The target is pseudouridine synthase.

Target sequence: MPHLRFRAVDPQTVQTLSKPLIDELKPLMDCPREDFTFEYIYSTFFHEGEVSSAYPFVEVLWFDRGQEVQDAVAKVVTSQVRGVIGEDVDVAVIFTALDAKGYYDNGEHY

Starting antibody Fv, numbered sequentially along each chain: VH: EVQLVESGGGLVQPGGSLRLSCAASGYTNTHIYSHWVRQAPGKGLEWVARVYLEDGESSYNQKFKGRFTLSVDNSKNTAYLQMNSLRAEDTAVYYCARLALKWWGQGTLVTVSS VL: DIQMTQSPSSLSASVGDRVTITCRSSQSLKGPYGGNSLHWYQQKPGKAPKLLIYTASRLRSGVPSRFSGSGSGTDFTLTISSLQPEDFATYFCSQSKEDPWTFGQGTKVEIK

Predicted starting complex, target first:
């Protein structure tokens, strides 16, 4: 576990990022490569009553590793997304810290 | 404030065994590695091994030829280093460290001498 | 194993001096996407090592800005822009690209 969810990013972009993000995030998170999941989430965005494009919105579900690691991860994700889709793109990254007792894997919590 | 406290060091004869403990407080995430790094007196740093706290998956510096084994007791937030067939060259301060060697304990001295 | 060689093994310098320590690896530490698995530690006598810089150039929170890291591939540098009395210590580089993780032999910085 970490699990990254991508909204307002096409699935080819998520596919492209799924190797280089592990390469940069693994040293920061100190966990096996097998723990990383990258999910594309289809979303429709609206602004002022119209369908609009949004900006990339990346949610990181993880077990907390402190603010310094969180800041470094956010910078890596932002930089790599921009590297694929454009340096002028706004990128939002948010973190959801998981409670081990609330996370069940094959019927057992951590 | 994450704290790592090693214990279990001491004097042992060549061929003997010791089990070192690394008790952690202030952090309960098991989805990181716990590492052991040692330092012989007056010498540099040497990575020994790591264990993934969640499932016990371990990687070892092959220099130790299977003499060292890691284990985890997450109910005590503690990782263990079992050292067997100790040699004089294993004399060192043993540090535990976590999160890619970001957090370090104070170290515990292991002396292997006849 | 990846060998890590530091230079110099020791140095003496005065407060206010710019200090440069180099680290060379026997293999490239650069990942497929440009990141370098190279880290710098400070160790004072009787104390555990303290991480200063990770991934070649990222300064750890709480480390003074006079410390900086640079380099890529096989050649890396730790710089202390204006040496302070509390910087008297031994410095180590390390690699985390492949097992076993390995350290340089250390550079002892002494204040004149």
């Amino acid at each position: 576990m970490p699990h990254l969810r991508f909204r307002a990013v096409d699935p080819q972009t998520v596919q492209t990022l799924s190797k280089p993000l592990i390469d940069e995030l693994k040293p920061l998170m100190d966990c096996p490569r097998e723990d990383f999941t990258f999910e594309y989430i289809y979303s429709t965005f609206f602004h002022e009553g119209e369908v609009s494009s949004a900006y990339p919105f990346v949610e990181v579900l993880w077990f907390d590793r402190g603010q310094e690691v969180q800041d470094a991860v956010a910078k890596v994700v932002t930089s790599q997304v921009r590297g694929v889709i454009g340096e002028d793109v706004d990128v939002a990254v948010i973190f959801t810290a998981l409670d081990a007792k609330g996370y069940y894997d094959n019927g057992e919590h951590y | 404030e994450v704290q790592l406290v090693e214990s279990g060091g001491g004097l042992v004869q060549p061929g003997g065994s010791l089990r070192l403990s690394c008790a952690a407080s202030g952090y309960t995430n098991t989805h990181i590695y716990s590492h052991w790094v040692r330092q012989a007196p007056g010498k540099g740093l040497e990575w020994v091994a790591r264990v993934y706290l969640e499932d016990g998956e371990s990687s070892y510096n092959q220099k130790f030829k299977g003499r060292f084994t890691l284990s985890v007791d997450n109910s005590k937030n503690t990782a263990y280093l079992q050292m067997n067939s100790l040699r004089a060259e294993d004399t060192a301060v043993y540090y535990c460290a976590r999160l890619a060697l970001k957090w370090w304990g104070q170290g515990t001295l292991v002396t292997v001498s006849s | 194993d990846i060998q890590m060689t530091q230079s110099p093994s020791s140095l003496s310098a005065s407060v206010g001096d710019r200090v440069t320590i180099t680290c060379r690896s026997s293999q490239s530490l650069k990942g497929p996407y440009g990141g370098n698995s190279l880290h710098w530690y400070q160790q004072k006598p009787g104390k555990a090592p303290k991480l200063l810089i990770y991934t070649a150039s990222r300064l750890r929170s709480g480390v003074p800005s006079r410390f900086s890291g640079s380099g890529s591939g096989t050649d890396f540098t730790l710089t202390i822009s204006s040496l302070q009395p509390e910087d008297f210590a031994t410095y180590f580089c390390s690699q985390s690209k492949e097992d076993p993780w390995t350290f340089g032999q250390g550079t002892k910085v002494e204040i004149k």

All structures and changes in binding described here come from computation rather than experiment.

## Design 1: H:His31 to Tyr

H:His31 is changed to Tyr (H: and L: mark the binder's heavy and light chains; target residues have no prefix). This CDR-H1 histidine lies against Phe63 and Tyr110, and its backbone hydrogen-bonds to Arg65. Predicted affinity is essentially unchanged, so histidine stays. Tyrosine keeps the Phe63 contact and the backbone bond but exchanges Tyr110 for Met1, apparently an even trade.

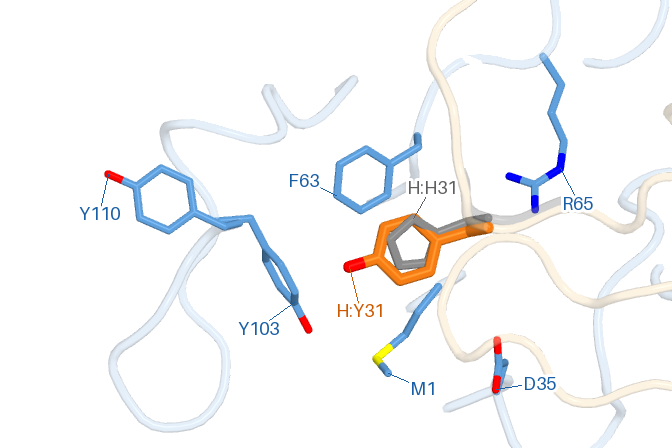
H:His31 to Tyr near Met1, Phe63, Arg65 and Tyr110, with the old side chain gray, the new one orange and target residues blue. Only one of the repeated predictions is pictured each time, with dashes for its possible hydrogen bonds; the text follows the consensus of the predictions, so the two can differ.

## Design 2: Three heavy-chain edits

The edits are H:Asn29 to Thr, H:Glu54 to Leu and H:Lys102 to Asn. The original asparagine hydrogen-bonds to the backbone of Phe63 and Asp64, the glutamate touches Tyr110, and the lysine forms a salt bridge with Glu68. Predicted binding is weaker, and all are discarded. The complex cannot be modelled reliably; lost polar interactions are a plausible cause, but no single edit can be blamed.

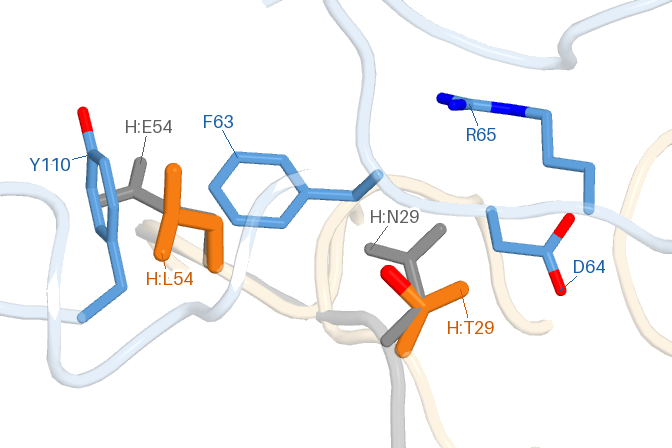
H:Asn29 to Thr and H:Glu54 to Leu, superposed on the earlier pose beside Phe63, Asp64, Arg65 and Tyr110.

## Design 3: L:Tyr33 to Ser

L:Tyr33, which rests on Pro20 and Asp23 from CDR-L1, becomes Ser. Predicted affinity increases, making this the best design so far. Serine gives up the ring's contacts and hydrogen-bonds to the backbone of Pro20. A small polar group probably suits this partly acidic surface better than a bulky ring.

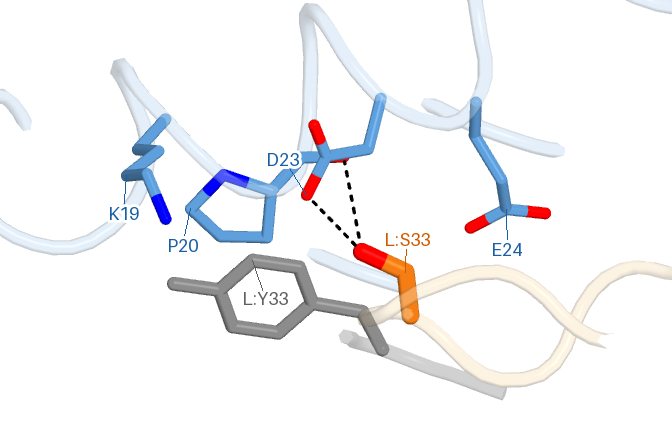
L:Tyr33 to Ser beside Lys19, Pro20, Asp23 and Glu24.

## Design 4: L:Gly31 to Asn

Asn replaces L:Gly31, a CDR-L1 residue with no persistent target contact. The result is a much poorer predicted binder, and glycine is retained. No dependable binding geometry emerges, so contacts cannot explain the loss. The loop may need a backbone conformation that glycine adopts more readily.

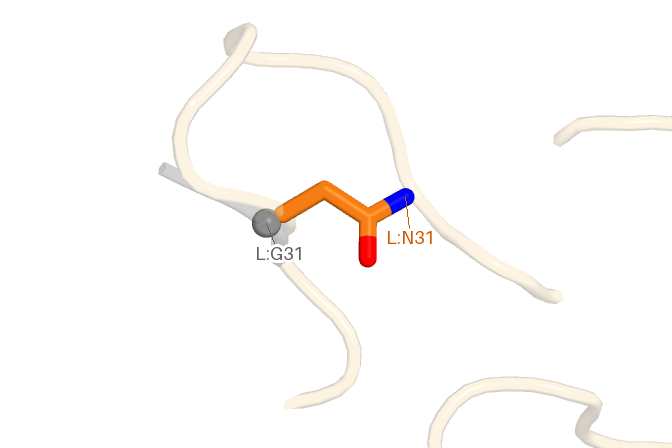
L:Gly31 to Asn, superposed on the earlier pose, with no target residue near enough to show.

## Design 5: H:Tyr52 to Phe

H:Tyr52 in CDR-H2 covers Cys31, Pro32 and Asp35 and hydrogen-bonds to Asp35. Changing it to Phe leaves predicted affinity about level, and the edit is not kept. The ring preserves its contacts, while H:His31 now hydrogen-bonds to Asp35, perhaps compensating for the missing hydroxyl.

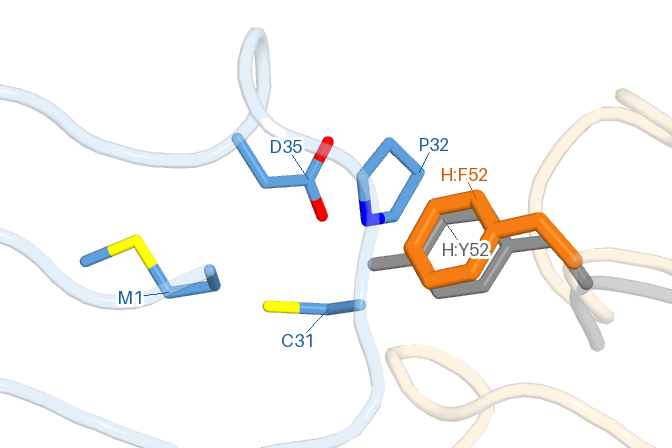
H:Tyr52 to Phe beside Cys31, Pro32 and Asp35.

## Design 6: CDR-L1 and framework edits

This design combines L:Gly34 to Ser, L:Gly35 to Leu and L:Tyr54 to Leu. Neither CDR-L1 glycine touches the target consistently, while the framework tyrosine meets Leu28 and Glu68. Predicted binding is stronger, and all three edits are carried forward.

L:Leu35 reaches Ala72, Lys75 and Val76, and L:Leu54 sits against Glu68 and Val69 on the same helix; L:Ser34 makes no lasting contact. Elsewhere, L:Ser33 meets Val76, hydrogen bonds form to Tyr110 and the Arg65 backbone, and those to the Asp64 backbone disappear. Covering the helix with nonpolar side chains likely helps, although the edits' contributions cannot be separated.

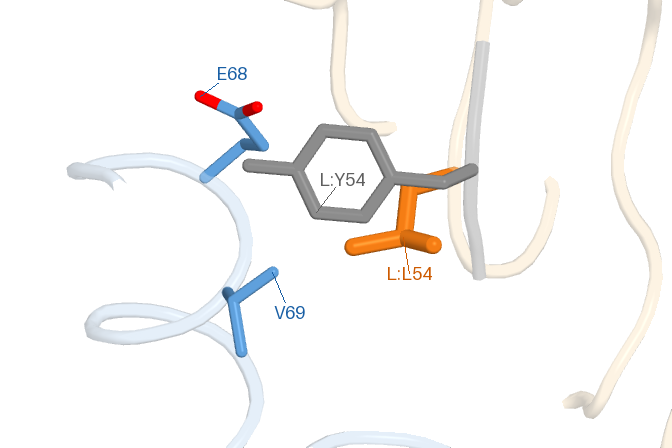
L:Tyr54 to Leu beside Glu68 and Val69, with the old binder superposed on the new pose.

## Design 7: H:Asn29 to Asp

H:Asn29, which by now only leans on Phe63, becomes Asp. Predicted affinity hardly moves, and asparagine remains. The similarly shaped aspartate keeps that contact, and H:Glu54 picks up Tyr110. The site seems indifferent to the added charge.

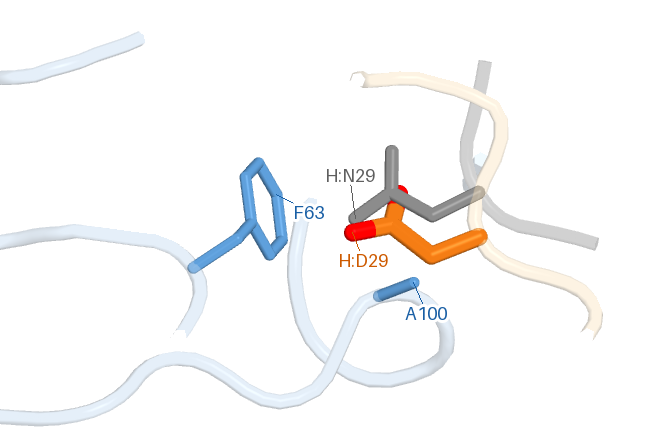
H:Asn29 to Asp near the target's Phe63 and Ala100.

## Design 8: H:Ala100 to His

His replaces H:Ala100 in CDR-H3, where alanine touches Asp30 and hydrogen-bonds to it through the backbone. Predicted affinity decreases sharply, so alanine stays. The variant cannot be placed on the target with confidence. An imidazole ring is probably too large for the space that the methyl group occupies beside Asp30.

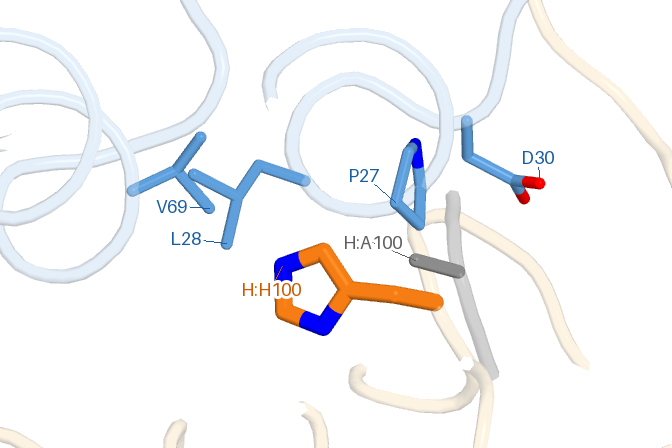
H:Ala100 to His among Pro27, Leu28, Asp30 and Val69.

## Design 9: L:Arg58 to Ile

L:Arg58 in CDR-L2 contacts Asp71 and Ala72, with its positive charge close to that of Lys75. Changing it to Ile gives a better predicted binder, now the best design so far. Isoleucine lies along Glu68, Asp71, Ala72 and Lys75, and the backbone of H:Leu99 gains a hydrogen bond to Asp30. The likely benefit is relief from repulsion together with broader packing: even charged target residues offer methylene groups to a nonpolar partner.

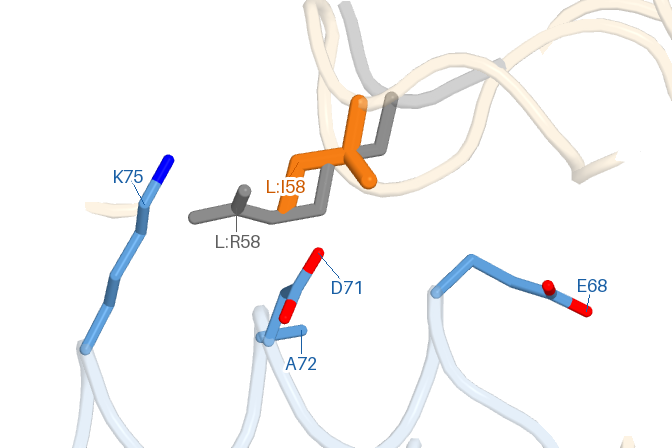
L:Arg58 to Ile beside Glu68, Asp71, Ala72 and Lys75.

## Design 10: Three light-chain edits

The edits are L:Leu35 to Met, L:Thr55 to Val and L:Ser61 to Pro. The leucine contacts Ala72 and Lys75; in CDR-L2, the threonine only grazes Leu28 and Ala72, as the serine does Gln67 and Glu68. Predicted binding is comparable, and none is adopted. Methionine shifts to Lys75 and Val76, valine remains peripheral, and proline settles against Glu68. Together they appear to rearrange the coverage of the helix without adding much.

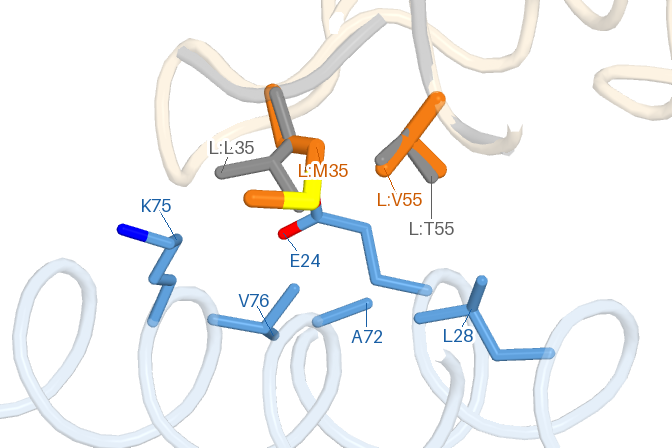
L:Leu35 to Met and L:Thr55 to Val near Leu28, Ala72, Lys75 and Val76.

## Design 11: H:His35 to Met

H:His35 in CDR-H1, which both touches Asp30 and hydrogen-bonds to it, becomes Met. Predicted affinity decreases, and the edit is dropped. Methionine only brushes Asp30, and the bond between the backbones of H:Tyr33 and Asp30 gives way to one involving the aspartate side chain. A thioether cannot donate a hydrogen bond to a carboxylate, a loss that probably outweighs a new bond from H:Tyr27 to Arg65.

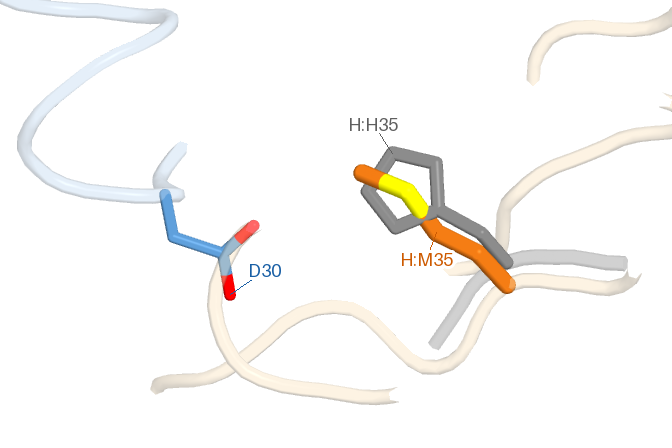
H:His35 to Met beside Asp30.

## Design 12: L:Arg60 to Lys

Lys replaces L:Arg60, a CDR-L2 residue lying against Glu68. There is no appreciable change in predicted affinity, so arginine is kept. Lysine makes the same contact, suggesting that the guanidinium group has no special role here.

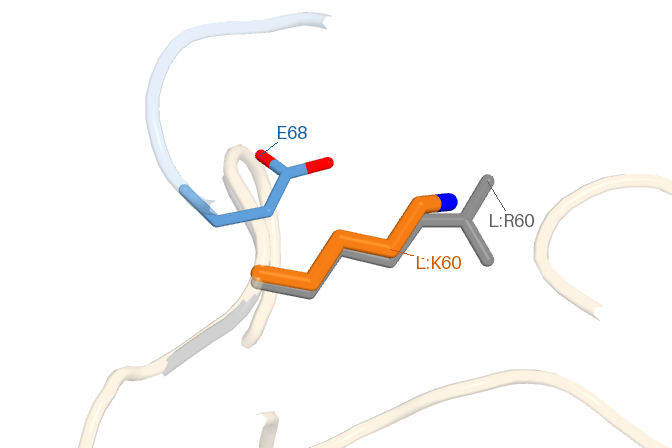
L:Arg60 to Lys beside Glu68.

## Design 13: CDR-H1 and CDR-L2 edits

H:Ile32 to Tyr accompanies L:Thr55 to Pro and L:Arg60 to Tyr. The isoleucine skims Met29, Asp30 and Arg65, the threonine skims Leu28 and Ala72, and the arginine contacts Glu68. Predicted binding roughly matches that of the best design so far, which stands.

H:Tyr32 rests on Arg65 and hydrogen-bonds to the Asp64 backbone, L:Pro55 meets Leu28, and L:Tyr60 stays against Glu68. These gains may be offset by losses elsewhere: H:Lys102 gives up its salt bridge with Glu68, and L:Leu35 leaves Ala72.

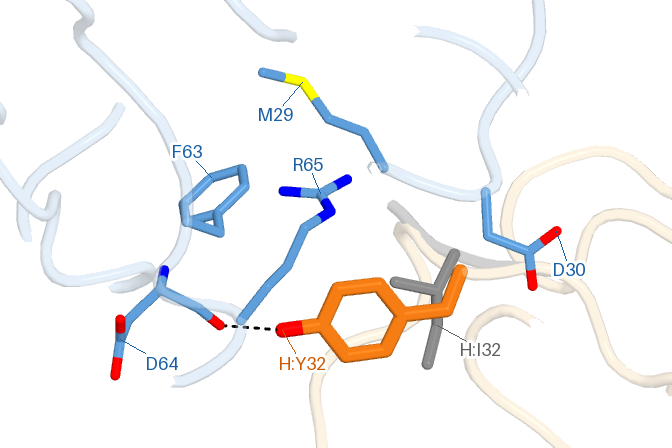
H:Ile32 to Tyr near Met29, Asp30, Asp64 and Arg65.

## Design 14: H:Asn29 to Ile

H:Asn29, still against Phe63, is changed to Ile. The design is a similar predicted binder and is set aside. Isoleucine touches Phe63 just as asparagine and aspartate do, so polarity seems to matter little here once the backbone hydrogen bonds are gone.

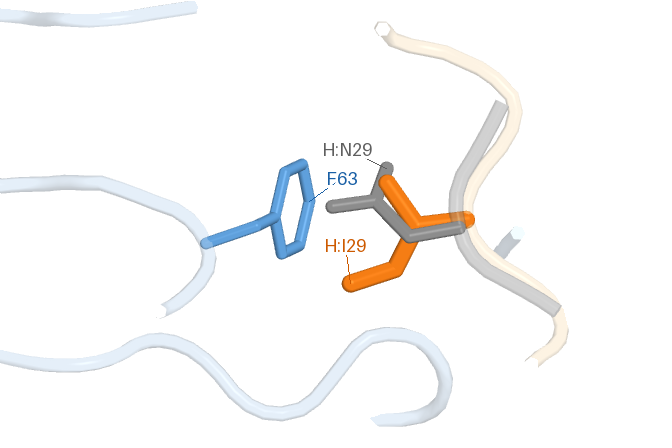
H:Asn29 to Ile beside Phe63.

## Design 15: H:Tyr33 to Leu

H:Tyr33 in CDR-H1 spans Asp30, Cys31 and Pro32, and its backbone hydrogen-bonds to that of Asp30. With Leu in its place, predicted binding is weaker, so tyrosine stays. Leucine loses both Pro32 and the backbone bond; H:Tyr52 also leaves Cys31, and H:Leu99 loses its bond to Asp30. The broad ring, a natural partner for proline, probably holds this target loop in position for neighboring binder residues.

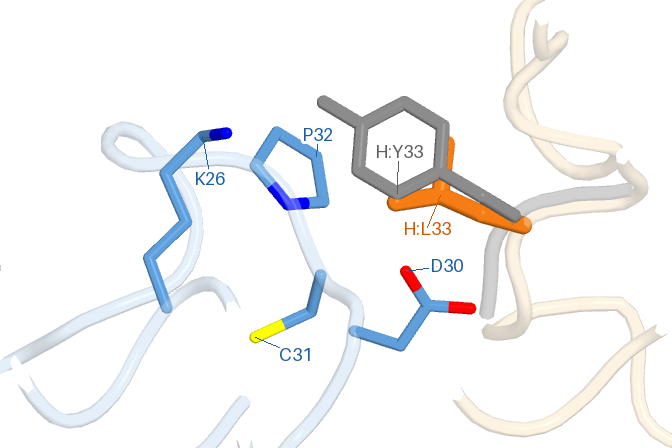
H:Tyr33 to Leu beside Lys26, Asp30, Cys31 and Pro32.

## Design 16: Edits in three loops

The edits are H:Tyr33 to His, H:Glu54 to Arg and L:Ser33 to Arg. The tyrosine covers Asp30 through Pro32, the glutamate touches Tyr110, and the serine contacts Val76 and hydrogen-bonds to Glu24 and Ser79. Predicted affinity decreases greatly, and none is retained.

H:His33 hydrogen-bonds to Asp30 but misses Pro32. H:Arg54 forms salt bridges with Asp35 and Asp105. L:Arg33 leaves Glu24 and Val76, lying along Ser79, Gln80 and Gly83 and pairing with Glu87, while L:Leu35 loses Lys75. These contacts do not readily explain so large a drop. Exposed salt bridges may repay little of the cost of desolvation and lost packing, but no edit is tested alone.

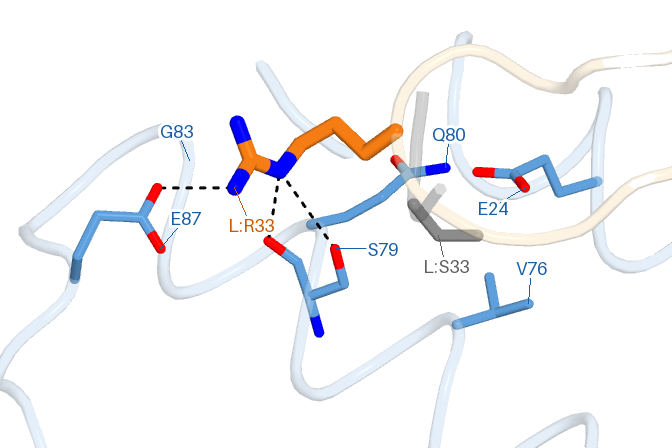
L:Ser33 to Arg near Glu24, Val76, Ser79, Gln80 and Glu87.

## What the predictions favor

Design 9 is the best overall and a far better predicted binder than the starting Fv. It carries L:Tyr33 to Ser, L:Gly34 to Ser, L:Gly35 to Leu, L:Tyr54 to Leu and L:Arg58 to Ile.

Final sequence: VH: EVQLVESGGGLVQPGGSLRLSCAASGYTNTHIYSHWVRQAPGKGLEWVARVYLEDGESSYNQKFKGRFTLSVDNSKNTAYLQMNSLRAEDTAVYYCARLALKWWGQGTLVTVSS VL: DIQMTQSPSSLSASVGDRVTITCRSSQSLKGPSSLNSLHWYQQKPGKAPKLLILTASILRSGVPSRFSGSGSGTDFTLTISSLQPEDFATYFCSQSKEDPWTFGQGTKVEIK

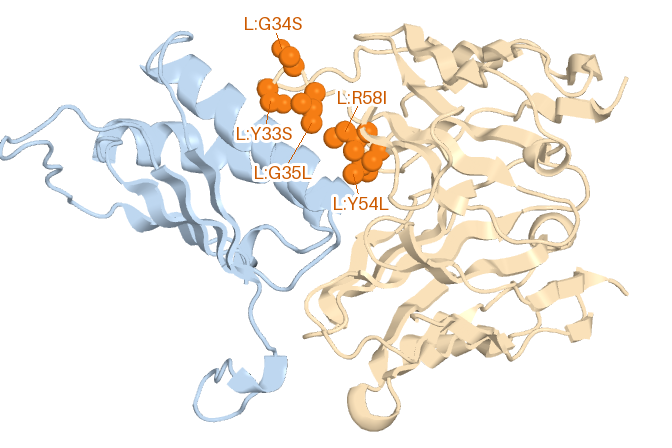
The final complex, with the target pale blue, the binder pale orange and side chains that differ from the start as orange spheres.

The predictions favor a heavy chain fitted closely to the target loop from Asp30 to Pro32. This calls for tyrosine at H:33, a hydrogen-bonding side chain such as histidine at H:35, and a small residue at H:100, with the CDR-H3 backbone bonding to Asp30. Either tyrosine or phenylalanine serves at H:52.

On the light chain, they favor aliphatic side chains along the helix from Glu68 to Val76: isoleucine at L:58 and, on evidence from combined edits, leucines at L:35 and L:54. Small, polar serine suits L:33. Positions H:29, H:31 and L:60 tolerate the single edits tried without a predicted gain.

The changes to avoid are bulk at H:100, loss of the H:33 tyrosine or the H:35 hydrogen bond, positive charge beside Lys75, and replacement of L:Gly31, which seems to matter even without a direct contact. Extra salt bridges alone are no assurance of stronger predicted binding.